# Nanobody recognition of a helical surface on a DUF2524 protein

A helical surface on which hydrophobic side chains lie among acidic and basic ones poses a chemical problem: a binder must cover the nonpolar groups without stripping water from charges it cannot pair. The DUF2524 family protein from Bacillaceae presents such a surface, approached here with a nanobody. All structures and binding effects described below come from structure-based prediction, not from measurement.

Target sequence: MNTNSIAHTLNRVQETIDFALNELMEVKIVRENDPTDYALAQKQLDDLTIELETLIEDSPIEERASLIEAQEKIREVQETMVRGI

Starting nanobody: QVQLQESGGGLVQAGGSLRLSCAASGTIDDIVITGWYRQAPGKERELVAGIIYSGNTGYADSVKSRFTISRDNAKNTVYLQMNSLKPEDTAVYYCAAWLLRNLSTPYWGQGTQVTVSS

The two are predicted to dock like this:
């Protein structure tokens, strides 16, 4: 596992969290959302959860902290999206 | 613990402008959404505008094109620029902030009065 792969995945996690937070904001703030985009954000977070589990398993212990932090952020967003806001 | 302090409210003539400020202090690193709500006498609190930490913004239809939300990260402050003000914009304006670790319950400021005279 190389550092460039970890950095790329962490960038994708951040972009996906931004997308999901925007969909949450549309529901809570604008009270308007595209249900297709909300579902897409949920799907992308699910896919990243699986990818992060694999990446953590394949990474040296000293490189895992940022990946574990990303997992925790994703779980909080996923939980909020399921709860129905 | 997060504390929010609104400022910038006041009395203004219709057609005028005001800029509201929401200064955040405390354990602010986890704030991911900041929003402005308003409450007019006898009405329910309603959403005006919001901004996420990446910079994306959203607005209620009633204020689109007239109000602009923005953020100054160096000052930990979110602004609401209100242009072309109307008497129906008269309300107490409240700042709210959502933390990533608890998106279900925002922190609220105490509010700032905006009064728009005809």
């Amino acid at each position: 596992m190389n550092t460039n792969s970890i950095a790329h995945t962490l960038n994708r996690v951040q972009e996906t969290i931004d997308f999901a937070l925007n969909e949450l904001m549309e529901v809570k703030i604008v009270r308007e959302n595209d249900p297709t985009d909300y579902a897409l954000a949920q799907k992308q977070l699910d896919d990243l959860t699986i990818e992060l589990e694999t990446l953590i398993e394949d990474s040296p212990i000293e490189e895992r902290a940022s990946l574990i932090e990303a997992q925790e952020k994703i779980r909080e967003v996923q939980e909020t999206m399921v709860r129905g806001i | 613990q997060v504390q929010l302090q609104e400022s910038g409210g006041g009395l203004v003539q219709a057609g005028g402008s005001l800029r509201l400020s929401c200064a955040a202090s405390g354990t602010i690193d986890d704030i991911v959404i900041t929003g402005w709500y308003r409450q007019a006498p006898g009405k329910e609190r309603e959403l005006v505008a919001g901004i996420i930490y990446s910079g994306n913004t959203g607005y209620a239809d009633s204020v689109k094109s007239r109000f602009t939300i923005s953020r100054d990260n160096a000052k930990n402050t979110v602004y609401l620029q209100m242009n072309s003000l109307k008497p129906e914009d008269t309300a107490v304006y409240y700042c709210a902030a959502w933390l990533l670790r608890n998106l279900s319950t925002p922190y609220w400021g105490q509010g700032t009065q905006v009064t728009v005279s005809s």

Numbering is sequential along each chain and follows no antibody scheme. Each round mutates the best binder so far, called the reference, and is judged against it.

## CDR2 and CDR3 against the helices

Round 1 introduces G58S+Y59V+L100W. In CDR2, G58 grazes target M25, I29 and V30, and Y59 grazes V30; in CDR3, L100 rests on target K73. With these mutations, the predicted hold on the target tightens, and the variant becomes the reference. S58 meets target M25 and hydrogen-bonds to E26, while W100 reaches I17 as well as K73. Either gain could explain the improvement.

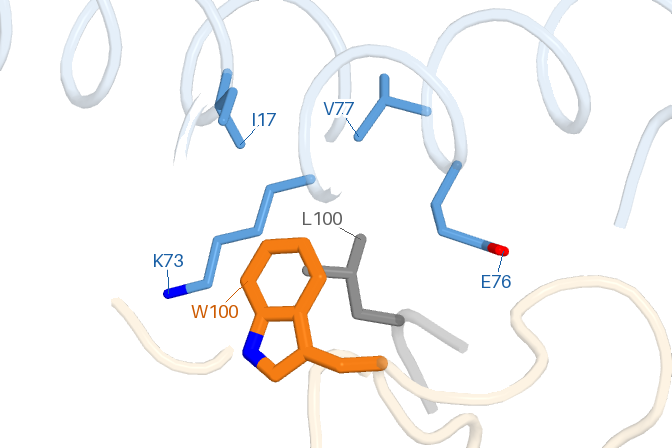
L100W beside target I17, K73, E76 and V77, with the old side chain gray, the new one orange and target residues blue. These views use one predicted model apiece and draw its polar contacts as dashes; only those that persist from model to model count as bonds in the text.

Round 2 tests I33V+G50P+L103I. Binder I33 lies on target M25, G50 skims M25 and I29, and L103 covers E76, V77 and T80. The target is predicted to be engaged worse than by the reference. V33 and P50 add contact, but I103 loses target V77, and binder V32 and S58 lose packing. Branching nearer the backbone at 103, or a rigid proline at 50, may spoil the fit.

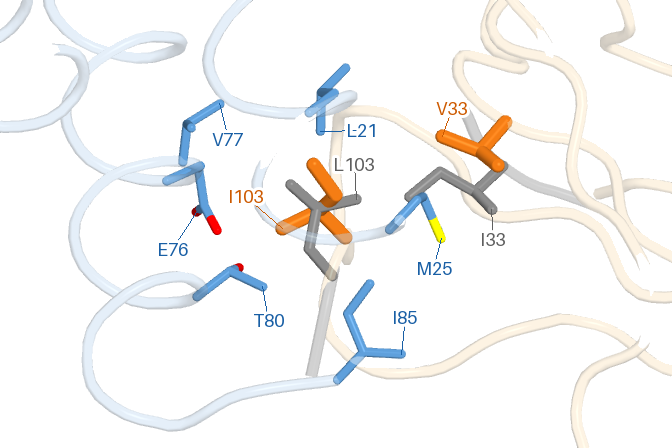
L103I and I33V with target L21, M25, E76, V77 and T80.

Round 3 makes I52L alone, where isoleucine contacts target L21 and M25. The modelled interface binds better, and L52 is carried forward. It keeps both contacts and adds target N22. Because the two side chains are isomers, the benefit probably comes from shape.

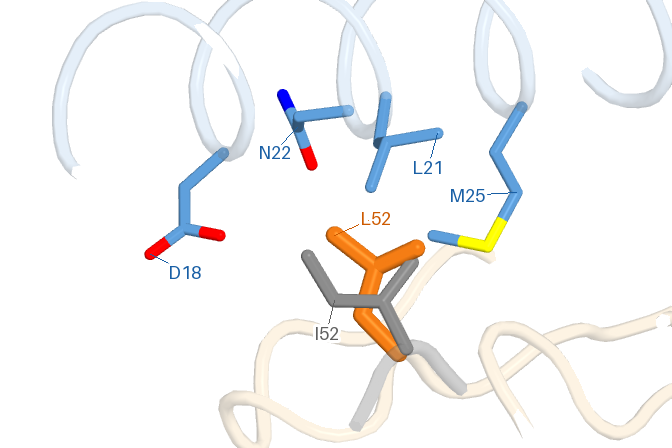
I52L with target D18, L21, N22 and M25.

## The charged rim and the CDR2 patch

Round 4 combines S58G+V59Y+S104R. Binder S58 contacts target M25 and bonds to E26, V59 brushes I29 and V30, and S104 hydrogen-bonds to R83. The combination greatly weakens predicted affinity. R104 forms salt bridges with target E76 and E79, but G58 gives up the serine's packing and hydrogen bond. Exposed ion pairs may repay too little to cover that loss.

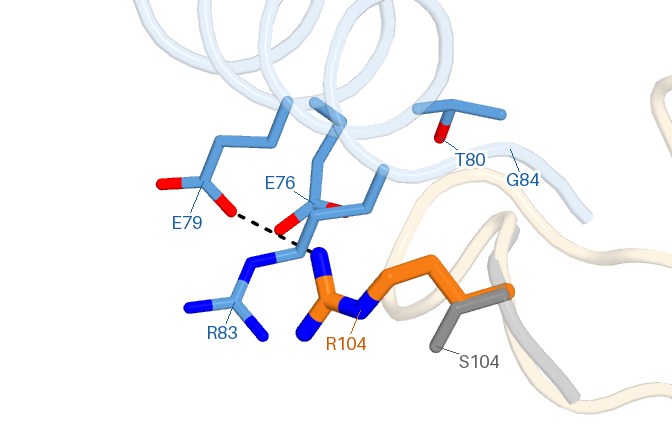
S104R with target E76, E79, T80 and R83.

Round 5 introduces G50R+Y53G+S104A. Binder G50 skims target M25 and I29, Y53 hydrogen-bonds to Q14 and D18 while lying on L21, and S104 bonds to R83. This binder is predicted to fall far short of the reference. R50 reaches target M25, but G53 has no stable contact and A104 only grazes G84 and I85. Losing the tyrosine is a plausible cause, although arginine may also be hard to accommodate at 50.

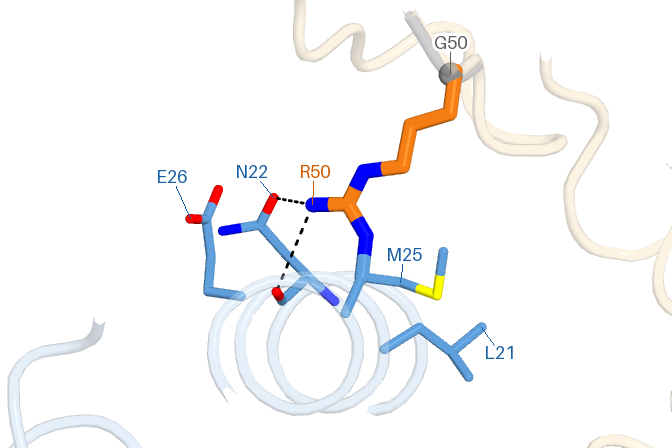
G50R with target L21, N22, M25 and E26, the old binder laid onto the new pose.

Round 6 tests L52I+W100L+S104R. Binder L52 touches target L21, N22 and M25, W100 touches I17 and K73, and S104 bonds to R83. The computed hold loosens sharply. Contacts with target N22 and I17 disappear, and R104, although paired with E79, sits against the positive R83. Reduced packing and charge repulsion may both contribute.

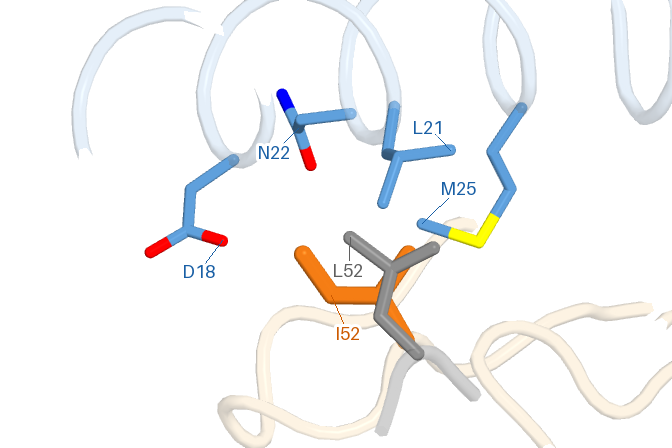
L52I with target D18, L21, N22 and M25.

Round 7 makes L52S+Y53N+L103R. Binder L52 spans target L21, N22 and M25, Y53 bonds to Q14 and D18, and L103 covers E76, V77 and T80. With these mutations in place, predicted engagement is worse than the reference's. S52 keeps only target M25, N53 merely brushes L21, and R103 finds no lasting partner. The polar replacements appear unable to cover the same surface.

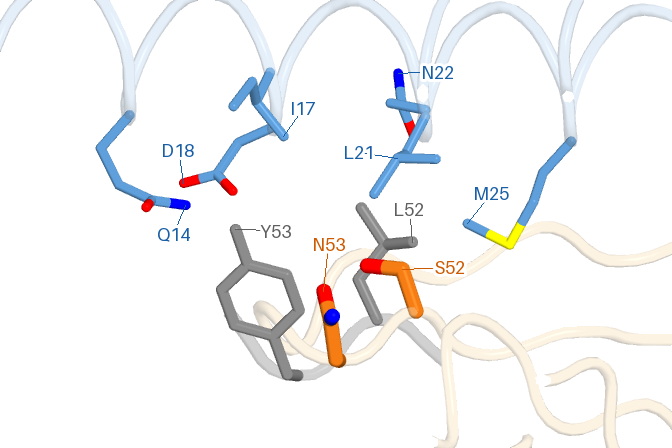
L52S and Y53N with target Q14, D18, L21, N22 and M25.

## The flanks of the two loops

Round 8 combines S54T+W100L+R101L. Binder S54 grazes target D18, W100 rests on I17 and K73, and R101 grazes E76. For this variant, the interface is predicted to bind better, and all three mutations enter the reference. T54 settles against target D18, L100 and L101 both meet K73, and L103 now reaches L21. Leucine at 101 may suit the lysine's hydrocarbon stem better than another positive residue does, though no mutation is isolated. The gain comes despite losing the contact with target I17, the packing of Y53 on L21 and the bond from S104 to R83.

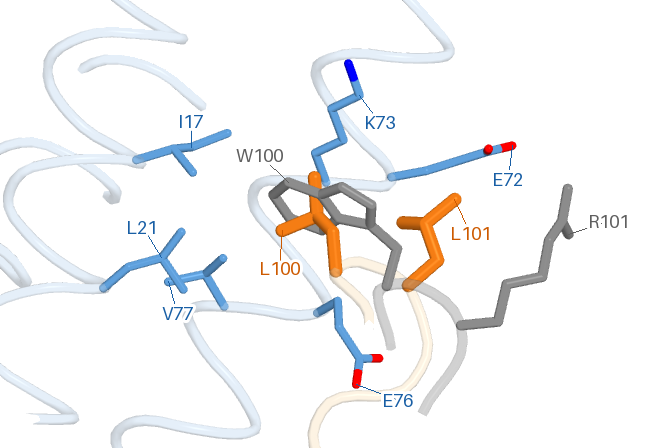
W100L and R101L with target I17, L21, E72, K73 and E76.

Round 9 introduces I51M at a residue that only skims target M25. The mutation leaves predicted affinity about as it is and is not retained. M51 is equally peripheral. Binder N56 gains a hydrogen bond to target N22 while L52 loses M25, changes that may offset each other.

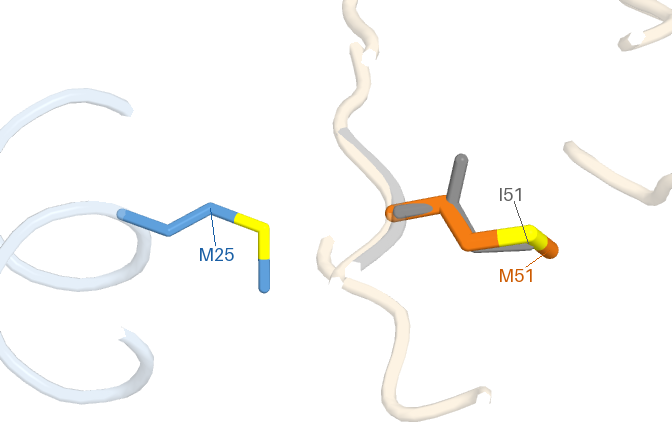
I51M beside target M25.

Round 10 tests L52K+L103F+S104E. Binder L52 lies on target L21, N22 and M25, L103 on L21, E76, V77 and T80, and S104 lightly touches E76 and R83. The variant is predicted to underperform the reference by a wide margin. Its pose shifts: K52 bonds to target N22 but leaves M25, and F103 moves to L24 and K28, retaining only T80. E104 makes little contact. The larger ring or the new charges may be incompatible with the earlier seating.

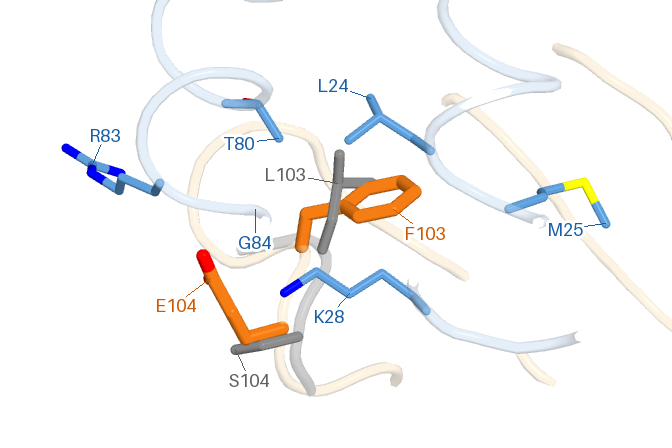
L103F and S104E with target L24, K28, T80 and R83, the old binder laid onto the new pose.

Round 11 makes L52I+S58A+S104R. Binder L52 covers target L21, N22 and M25, S58 now lies on M25 and I29, and S104 grazes E76 and R83. The predicted hold loosens. A58 preserves the serine's contacts, but I52 and L103 both lose target L21, and R104 again approaches R83. Round 3 suggests that isoleucine bears part of the cost, and repulsion may add to it.

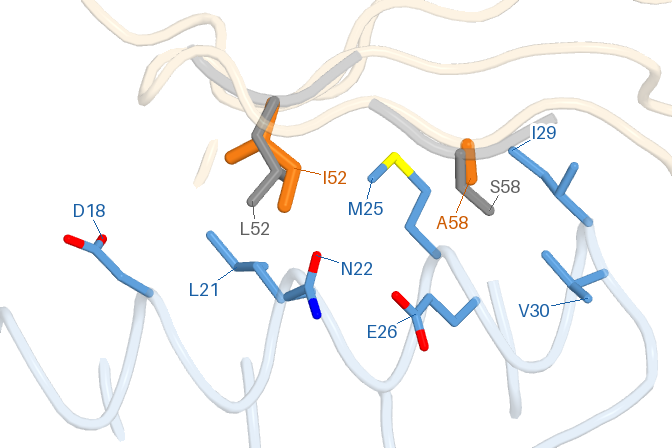
L52I and S58A with target L21, N22, M25 and I29.

Round 12 changes only the serine that grazes target E76 and R83, through S104N. The target is engaged about as well in the prediction, and the reference stands. N104 brushes target E76, T80 and R83, consistent with an edge position that tolerates another small, neutral side chain.

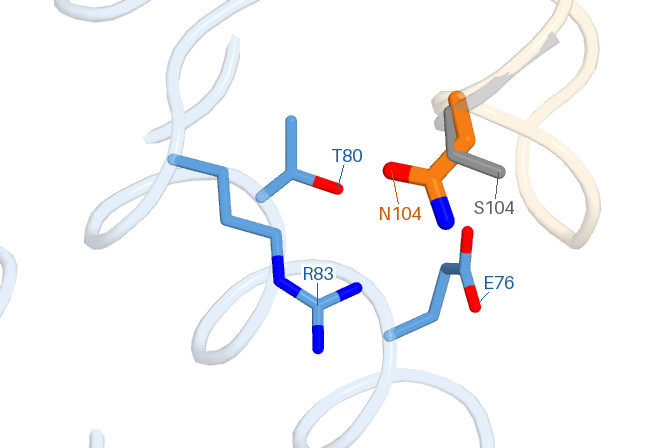
S104N with target E76, T80 and R83.

## The surface on either side of target L21

Round 13 combines L52I+Y53L+S58T. Binder L52 contacts target L21, N22 and M25, Y53 bonds to Q14 and D18, and S58 meets M25 and I29. The modelled interface binds far worse. T58 adds target E26, but I52 loses N22 and L53 has no persistent contact. Hydrophobicity alone seems a poor substitute for the reach and hydrogen bonding of tyrosine.

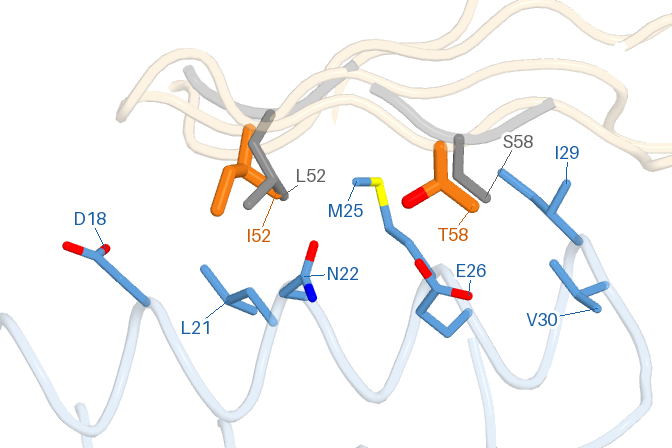
S58T and L52I with target L21, N22, M25, E26 and I29.

Round 14 introduces L52T+S58P+N102G. Binder L52 and S58 start from those same contacts, while N102 skims target E76. These mutations weaken predicted affinity. T52 loses target L21 but hydrogen-bonds to N22, P58 adds contact with E26, and binder T54 and N56 gain hydrogen bonds. Such bonds replace bonds to water, so they may not repay the lost leucine packing or any strain from proline.

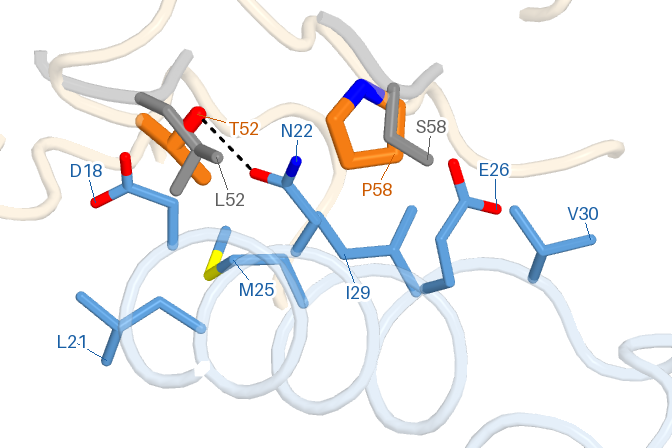
L52T and S58P with target L21, N22, M25, E26 and I29.

Round 15 tests G50K+L100E+L103R. Binder G50 grazes target M25 and I29, L100 rests on K73, and L103 covers L21, E76, V77 and T80. This binder is predicted to perform far below the reference. Its placement on the target is too uncertain for contacts to explain the result. Burying new charges at formerly nonpolar positions is one possible cause.

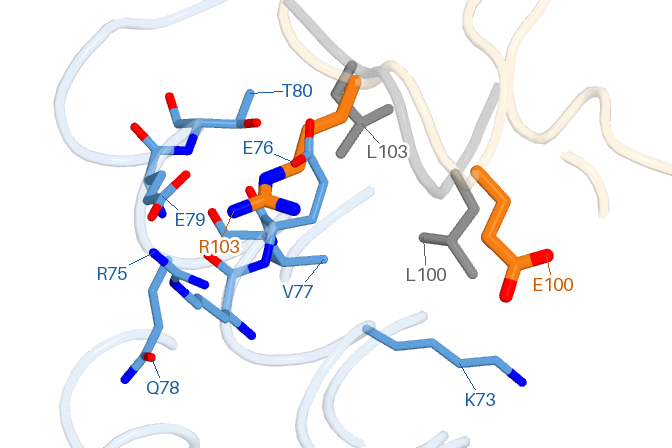
L103R and L100E with target K73, E76, V77 and T80, the variant laid onto the earlier design's pose.

Round 16 makes I51D+N102A+L103V. Binder I51 skims target M25, N102 skims E76, and L103 contacts L21, E76, V77 and T80, with a backbone hydrogen bond to E76. The predicted hold loosens greatly. D51 and A102 remain marginal, whereas V103 retains only target T80. Valine is probably too short to span the site, although aspartate at 51 could also disturb the nanobody's own packing.

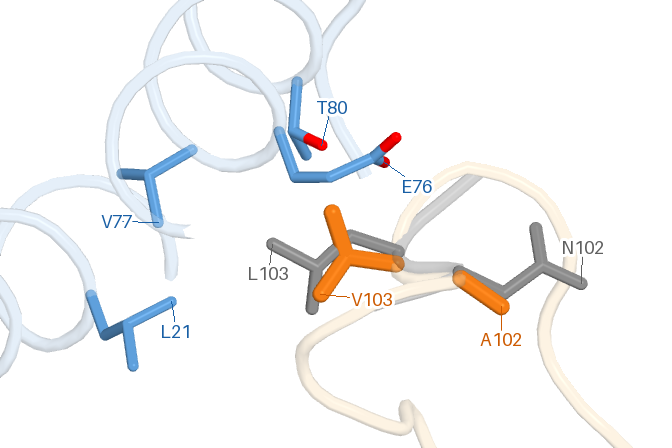
L103V and N102A with target L21, E76, V77 and T80.

## The interface as a whole

The best design is the reference from round 8, which is predicted to bind far better than the starting nanobody. It carries I52L+S54T+G58S+Y59V+R101L, with position 100 returned to leucine.

Final sequence: QVQLQESGGGLVQAGGSLRLSCAASGTIDDIVITGWYRQAPGKERELVAGILYTGNTSVADSVKSRFTISRDNAKNTVYLQMNSLKPEDTAVYYCAAWLLLNLSTPYWGQGTQVTVSS

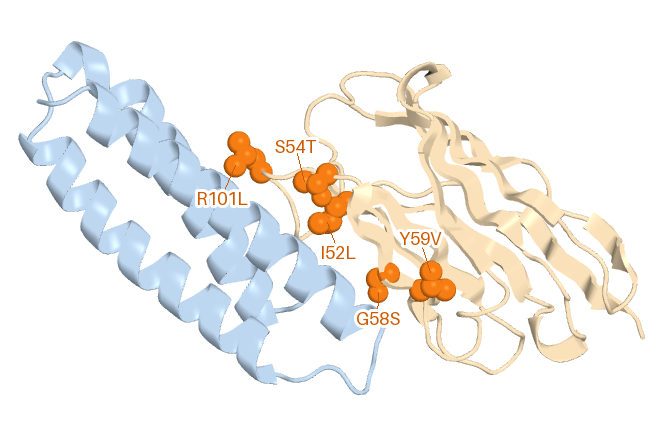
The final complex, with the target pale blue, the binder pale orange and side chains that differ from the start as orange spheres.

The predictions favor an interface built around two binder leucines: L52 against target L21, N22 and M25, and L103 reaching from L21 to E76, V77 and T80. Only the preference for leucine over isoleucine at 52 is isolated by a single mutation; the other preferences are inferred from combinations. These favor tyrosine at 53 to hydrogen-bond with target Q14 and D18, threonine at 54 beside D18, a compact serine at 58 over M25 and I29, and leucines at 100 and 101 along K73. Methionine at 51 and asparagine at 104 are tolerated without predicted gain.

The predictions disfavor combinations that shorten, enlarge or charge the binder's central leucines, remove Y53, replace G50, or put arginine at 104 beside target R83. Added salt bridges and hydrogen bonds do not rescue such variants. This surface appears to reward well-fitted aliphatic side chains at its centre, with neutral polar groups at its edges.